Ranked nanobody variants against PilT from Rickettsiales

The target was the twitching motility protein PilT from Rickettsiales, possibly just one domain of it. The site was a mostly helical surface mixing hydrophobic and charged side chains.

Target sequence: MKAVFDTNILIDYLSGNLLTYKELKLYKNPQISIITKMEILVGASKDNQEMIREFLDNFTIINLNEEIAEVTVGIRKEHKIKLPDAIIWATAKYSNSLLITRNTKDFPAQAPDIKIPYNI

Starting nanobody: QVQLVESGGGLVQAGGSLRLSCAASGSFLRLYLMGWYRQAPGKQRELVAAIDLEGDTIYADSVKGRFTISRGNAKNTVYLQMNSLSVEDTAVYYCAASLFLRVGLMRDEANVNYWGQGTQVTVSS

Predicted starting complex, target first:
């Protein structure tokens, strides 16, 4: 089973959440969107930037391409989800992967390709 | 920003035991997998043992049953208990730290983010 991890999951791990570590271990080749990489690095400080870049090396980074862009447009129109979240979900669809997220507000939790791994 | 300092190396007779310690300092230590490598004269550096954030471990086949890796409560100290030592265990032993998620990935030393300076273990016959 393949997974694309949303930004909030990576933030949980960096905060020391062991439940997040358990979830990440389930996947041999964990993936993130380029959007998630950007969001994590924007929030990085001088003190933790090197560690965060080392951590991100664990993930396959999926770049935005024309196919993901087309899927993103469809998601954005159907669900009224903000563009960054739509790109992340489209990335999961493009990669034939589950989207792993805690964002139940913006993502329809009933969607068969969305997994909510734990509650905080 | 992680520093690793090994101790406990030395000269020991074959059949004896040593306990290596690795003191880690720096930020975010609780997120790092830890391990021990060794390099014998004229050989490539090899993984000896590694331990992940949940306590799962791996060992080189050559040390299974004789060596035990463990981690202190504060996660800033890693130990290698080495029993039944033989001349083939003579090497410089290095502490290693990695932000990788799976302990098996530490078999590839390219995945190590930080290295200690090493401690010499010499086993005499």
């Amino acid at each position: 089973m393949k997974a694309v991890f949303d930004t909030n999951i990576l933030i949980d791990y960096l905060s020391g959440n062991l439940l997040t570590y358990k979830e990440l271990k389930l996947y041999k080749n964990p993936q993130i969107s380029i959007i998630t990489k950007m969001e994590i690095l924007v929030g990085a400080s001088k003190d933790n930037q090197e560690m965060i870049r080392e951590f991100l090396d664990n993930f396959t980074i999926i770049n935005l391409n024309e196919e993901i862009a087309e899927v993103t447009v469809g998601i954005r129109k159907e669900h009224k989800i903000k563009l960054p979240d739509a790109i992340i979900w489209a990335t999961a669809k493009y990669s034939n992967s589950l989207l792993i997220t805690r964002n139940t507000k913006d993502f329809p939790a009933q969607a068969p390709d969305i997994k909510i791994p734990y509650n905080i | 920003q992680v520093q690793l300092v090994e101790s406990g190396g030395g000269l020991v007779q074959a059949g004896g035991s040593l306990r290596l310690s690795c003191a880690a300092s720096g930020s975010f230590l609780r997120l790092y997998l830890m391990g021990w490598y060794r390099q014998a004269p004229g050989k490539q550096r090899e993984l000896v043992a590694a331990i992940d954030l949940e306590g799962d471990t791996i060992y080189a086949d050559s040390v299974k049953g004789r060596f035990t890796i463990s981690r202190g409560n504060a996660k800033n100290t890693v130990y290698l208990q080495m029993n039944s030592l033989s001349v083939e265990d003579t090497a410089v032993y290095y502490c290693a730290a990695s932000l990788f998620l799976r302990v098996g990935l530490m078999r590839d030393e390219a995945n190590v983010n930080y290295w200690g300076q090493g401690t010499q273990v010499t086993v005499s016959s």

Every complex here was modelled, and every binding outcome is a prediction from those models rather than a measurement. Numbering runs sequentially along each chain, with no antibody scheme. Each round tested a change against the best design so far, the parent, and a change was carried forward only where stated.

Round 1 was D52T in CDR2, where the aspartate lay against target Y21, hydrogen bonded to it and formed a salt bridge with target K25. Introducing D52T into the binder sharply decreased its predicted affinity. The model gave no reliable pose to inspect, but threonine is neutral, so losing the charge pair is a plausible cause.

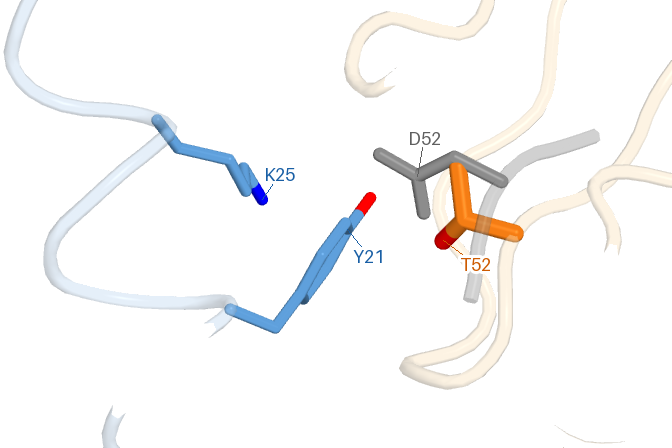
D52T beside target Y21 and K25, with the old side chain gray, the new one orange and target residues blue. Each close-up shows one of several predicted models, with close polar atoms joined by dashes; the text goes by what most predictions agree on, which may be fewer bonds.

Round 2 tried Y32F in CDR1, removing the hydroxyl from a tyrosine that hydrogen bonded to target E54. What came of it was no real shift in predicted binding. The phenylalanine only grazed target M51, while binder Q1 lost its hydrogen bond to target E50 and binder L31 left M51. These contacts seemed dispensable in this setting.

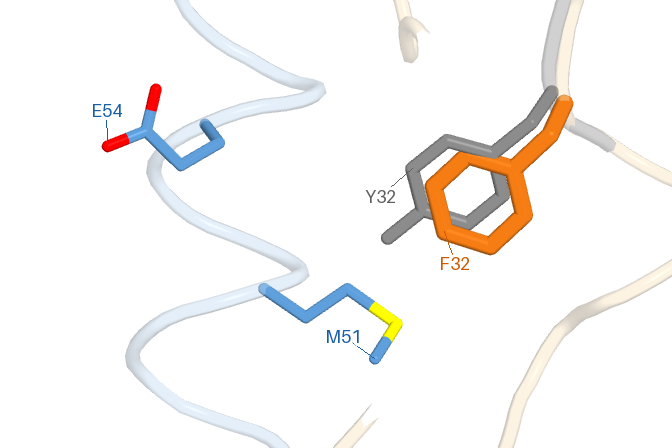
Y32F with target M51 and E54.

Round 3, D52G, removed the side chain that engaged target Y21 and K25. The computed affinity conferred by D52G trailed far behind the parent's. The binder could not be placed with confidence. Glycine offers neither charge nor side-chain packing, and it may also have loosened the loop.

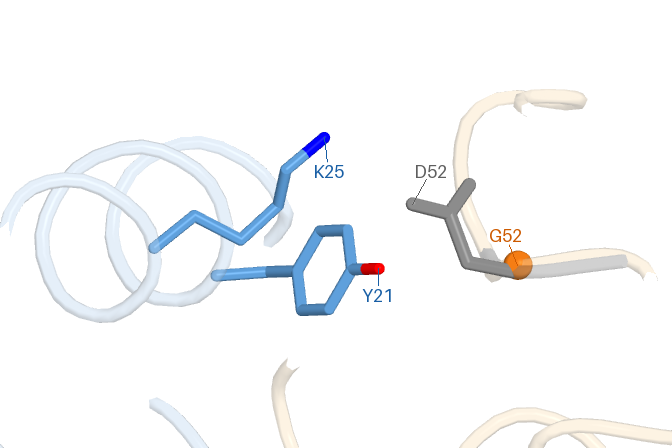
D52G with target Y21 and K25.

Round 4 was L101Y in CDR3. The leucine sat among target Y13, Y21, L24 and N58, its backbone hydrogen bonded to Y21 and N58. With L101Y, the model suggested, the binder might well bind much as before. The tyrosine reached target P30 but gave up Y13 and the backbone bond to N58. Binder F100 settled against N58, and binder Q1 lost its bond to target E50. Gains and losses may have cancelled.

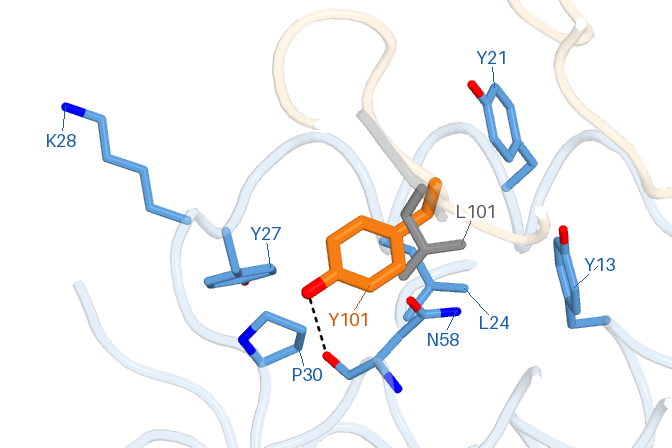
L101Y among target Y13, Y21, L24, P30 and N58.

In round 5 the binder was altered by L53F, at a CDR2 leucine resting on target Y13 and Y21. Its predicted grip was thereby loosened. The ring kept Y21 but traded Y13 for target L18, and binder L31 lost its backbone hydrogen bond to Y13. The larger side chain probably did not fit where leucine had.

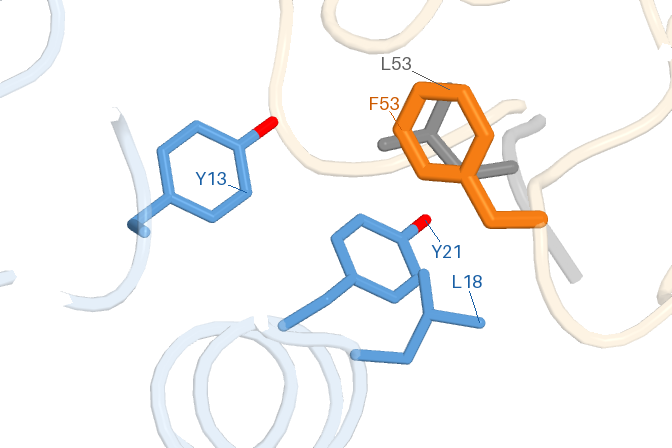
L53F with target Y13, L18 and Y21.

Round 6 brought L99F to CDR3, where leucine touched target M51, E54 and F55 and made a backbone hydrogen bond to target N58. Once L99F was in the sequence, expected affinity was lower. Phenylalanine kept all but the E54 contact, and binder L31 came off M51. A rigid ring may have crowded this shared patch.

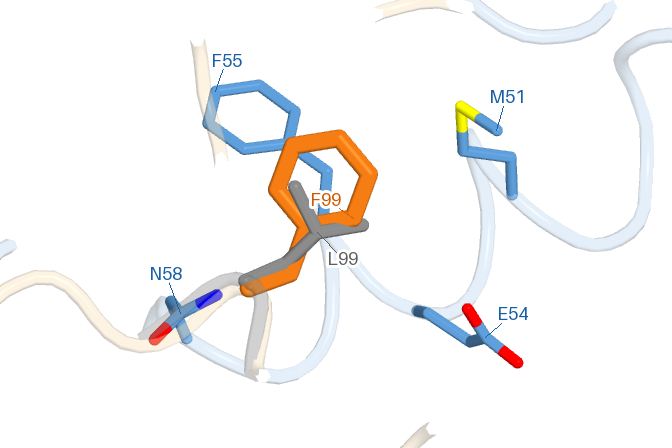
L99F with target M51, E54, F55 and N58.

Round 7 tried L99M at the same leucine, over target M51, E54 and F55. Introducing L99M increased predicted affinity, and this variant became the parent. Methionine had the same partners, while binder L31 lost touch with target L14, so the contacts alone did not explain the gain. A flexible, unbranched chain may simply have followed the surface better.

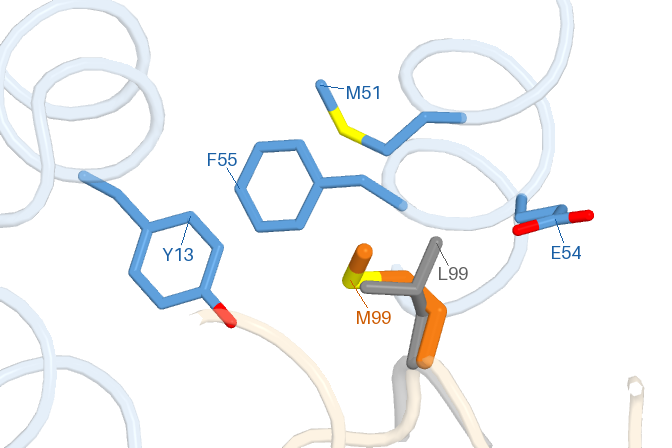
L99M with target Y13, M51, E54 and F55.

Round 8, D52R, reversed the charge of the aspartate that met target Y21 and K25. The result was a steep decline in predicted binding. Arginine hydrogen bonded to target Y13 and Y21, but the salt bridge was gone. Binder L31 lost its bond to Y13 and its contact with target M51, and binder L53 left Y13. Together with threonine and glycine, this suggested that the negative charge facing K25 mattered more than extra hydrogen bonding.

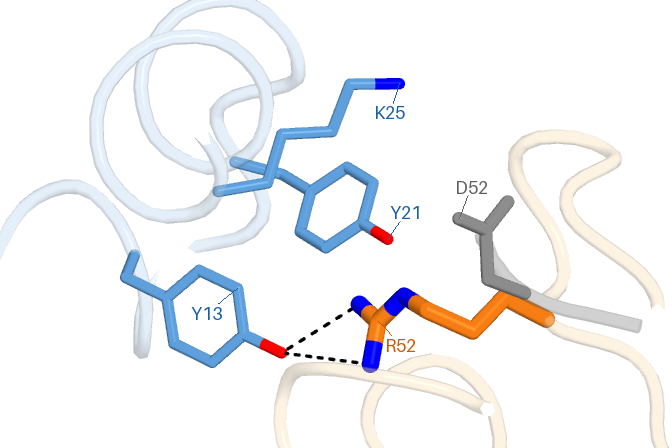
D52R with target Y13, Y21 and K25.

Round 9 was L31V in CDR1. The leucine leaned on target Y13 and M51, with a backbone hydrogen bond to Y13. The modelled affinity conferred by L31V trailed that of the parent. Valine held Y13 but not M51, binder Y32 lost both M51 and its bond to target E54, and binder N113 came away from that glutamate. Valine was probably too short to span the patch.

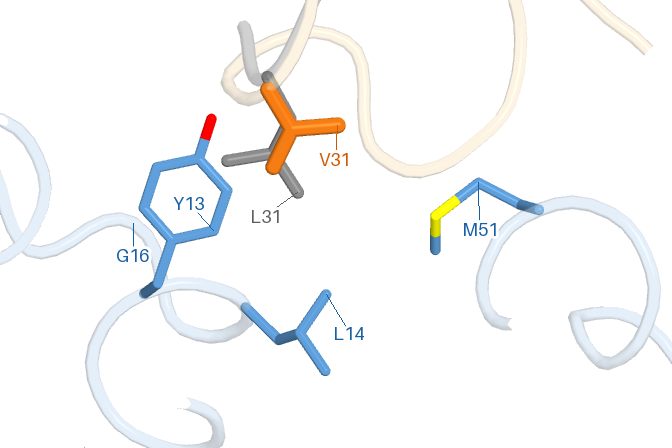
L31V with target Y13, L14, G16 and M51.

Round 10 tested L29I, at a CDR1 position with no lasting contact with the target. With L29I, the prediction was that the binder might well bind more avidly, and the change joined L99M in the parent. Isoleucine made no steady contact either, but binder L31 regained target L14. The effect was presumably indirect, perhaps through the shape of the loop.

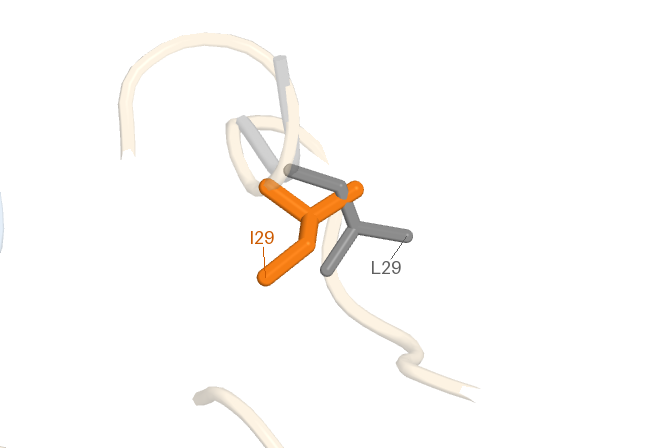
L29I, with no target residue near enough to be drawn.

In round 11 the binder was altered by Y114F, at a CDR3 tyrosine that hydrogen bonded to target E50 and E54 and lay against the latter. Its computed hold on the target weakened. Phenylalanine found no stable partner, and new hydrogen bonds from binder Q1 and N113 to those glutamates apparently did not compensate. The hydroxyl likely anchored the ring at this acidic edge.

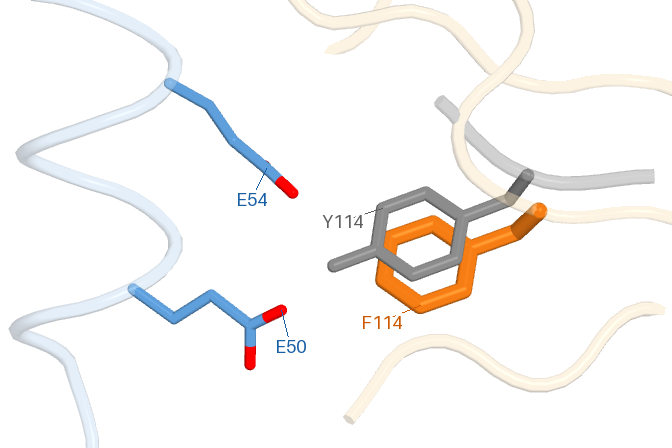
Y114F with target E50 and E54.

Round 12 made L53Y, at the leucine nestled against target Y13 and Y21. Once L53Y was in place, predicted affinity was much lower. No trustworthy pose emerged, so contacts could not explain it. Taken with L53F, it suggested too little room for an aromatic ring.

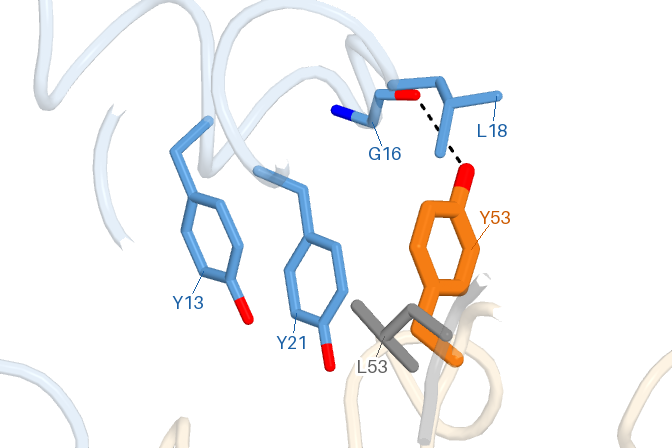
L53Y with target Y13, G16, L18 and Y21.

Round 13 was F28R in CDR1, where the ring covered target N48 and M51. Introducing F28R decreased the binder's modelled affinity. Arginine kept M51 and hydrogen bonded to the backbone of target L14, but it left N48, and binder L31 slipped off M51. The new polar bond probably could not repay the lost packing.

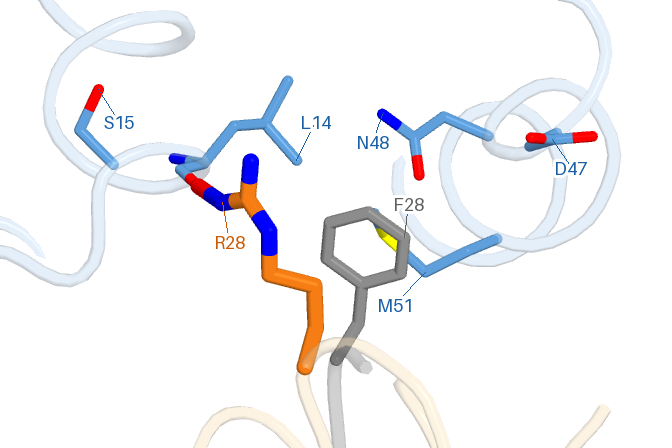
F28R with target L14, N48 and M51.

Round 14, M99F, replaced the methionine lying across target M51, E54 and F55. What followed was a large drop in predicted binding. Phenylalanine retained those partners and the backbone bond to target N58, yet binder L31 lost M51, as in round 6. The repeat suggested that a ring here disturbs neighbouring packing even when its own contacts look intact.

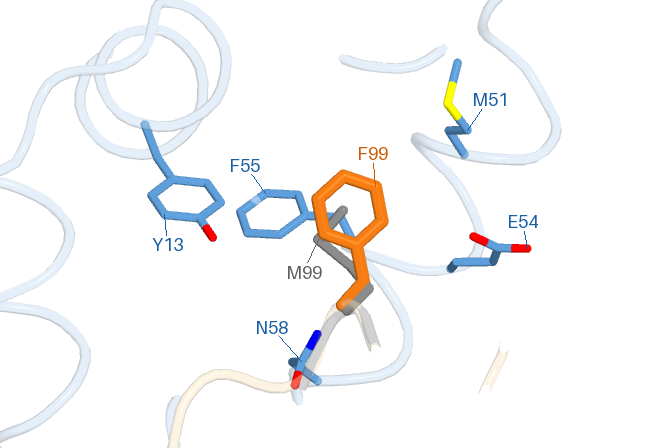
M99F with target Y13, M51, E54, F55 and N58.

Round 15 tried F100R in CDR3, where phenylalanine only brushed target N58. The predicted affinity conferred by F100R exceeded the parent's, and the change was kept alongside L29I/L99M. Arginine hydrogen bonded to N58 and to the backbone of target D57. A long hydrogen bond donor seemed to suit this polar spot better than an underused hydrophobic ring.

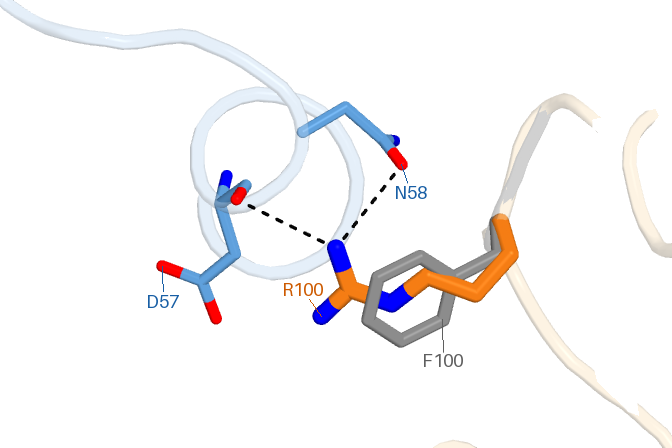
F100R with target D57 and N58.

Round 16 was L101I. The leucine touched target Y13, Y21, L24 and N58, now with a backbone bond to Y21 only. With L101I, the binder might well bind just as before, according to the model. Isoleucine exchanged Y13 for target K25 and added a backbone bond to N58, while binder L31 lost Y13 and binder L33 lost Y21. It looked like an even trade.

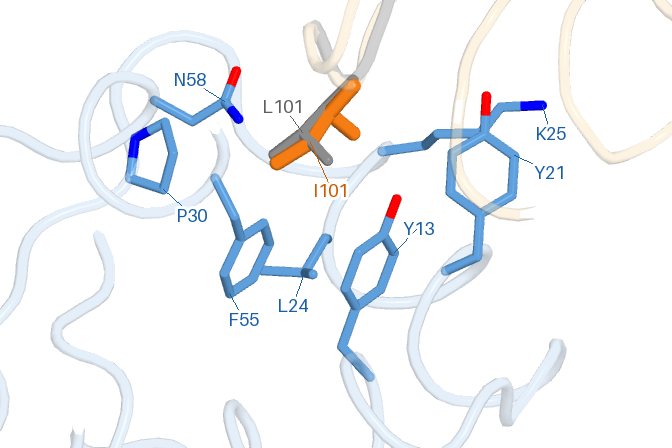
L101I among target Y13, Y21, L24, K25 and N58.

In round 17 the binder was altered by L101V, shortening the same leucine between target Y13, Y21, L24 and N58. Its predicted grip stayed about as it was. Valine touched target Y21, L24 and K25, with backbone bonds to Y21 and N58, though binder L31 and L53 both lost Y13. Every residue tried here preserved the backbone bond to Y21 and packing against Y21 and L24, which may explain the tolerance.

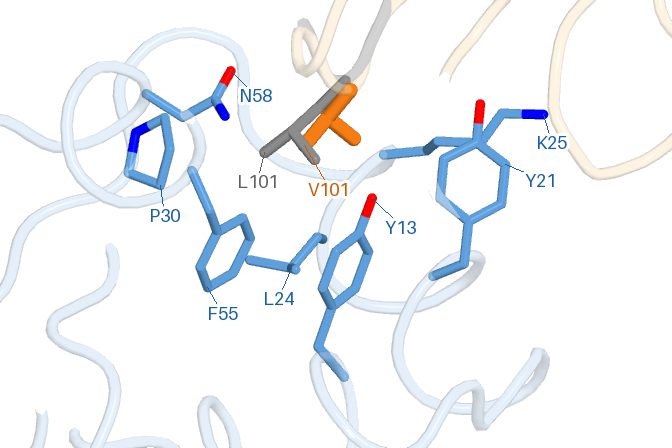
L101V among target Y13, Y21, L24, K25 and N58.

Round 18 was R102D in CDR3, where arginine hydrogen bonded to the backbone of target K25 and rested on target K28. Once R102D was in the sequence, expected affinity was essentially unchanged. Aspartate made no persistent contact. Either the arginine contributed little, or a negative charge near these lysines offset the loss.

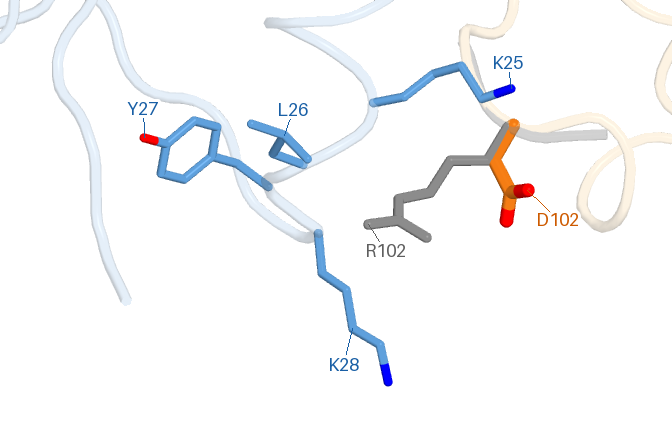
R102D with target K25, L26, Y27 and K28.

The best design overall was the round 15 variant, L29I/L99M/F100R. Its predicted binding ranked far above that of the start, and its interface was modelled with confidence.

Final sequence: QVQLVESGGGLVQAGGSLRLSCAASGSFIRLYLMGWYRQAPGKQRELVAAIDLEGDTIYADSVKGRFTISRGNAKNTVYLQMNSLSVEDTAVYYCAASMRLRVGLMRDEANVNYWGQGTQVTVSS

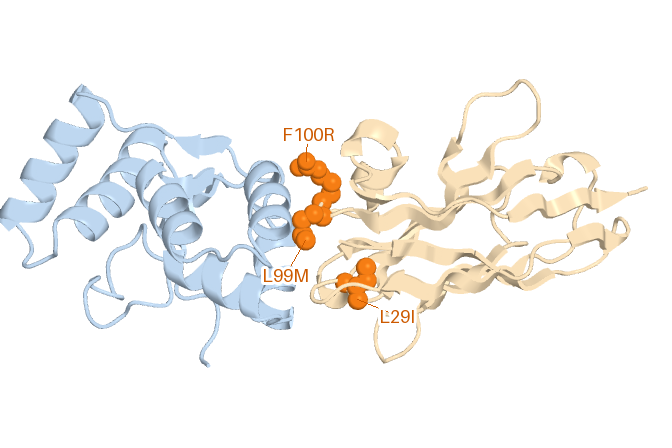
The whole final complex, with the target pale blue, the binder pale orange and the side chains of L29I/L99M/F100R as orange spheres.

Against this target, the predictions favored closely fitting hydrophobic side chains flanked by matched polar groups. The clearest preference was aspartate at binder position 52, facing target Y21 and K25, a lysine also paired with the untested binder residues E54 and D56. Over target Y13, Y21, M51 and F55, they favored binder F28, L31, L53 and M99, with methionine ahead of leucine and leucine ahead of phenylalanine at 99. At the polar margins they favored binder Y114, with its hydroxyl toward target E50 and E54, and binder R100 toward target D57 and N58. Isoleucine was preferred at binder position 29 despite having no steady contact.

The binder had some latitude at 32 and 102, and at 101 among the hydrophobic and aromatic residues tried. The changes to avoid, on these predictions, were removing or reversing the charge at 52, placing aromatic rings at 53 or 99, shortening 31, putting arginine at 28 and dropping the hydroxyl at 114.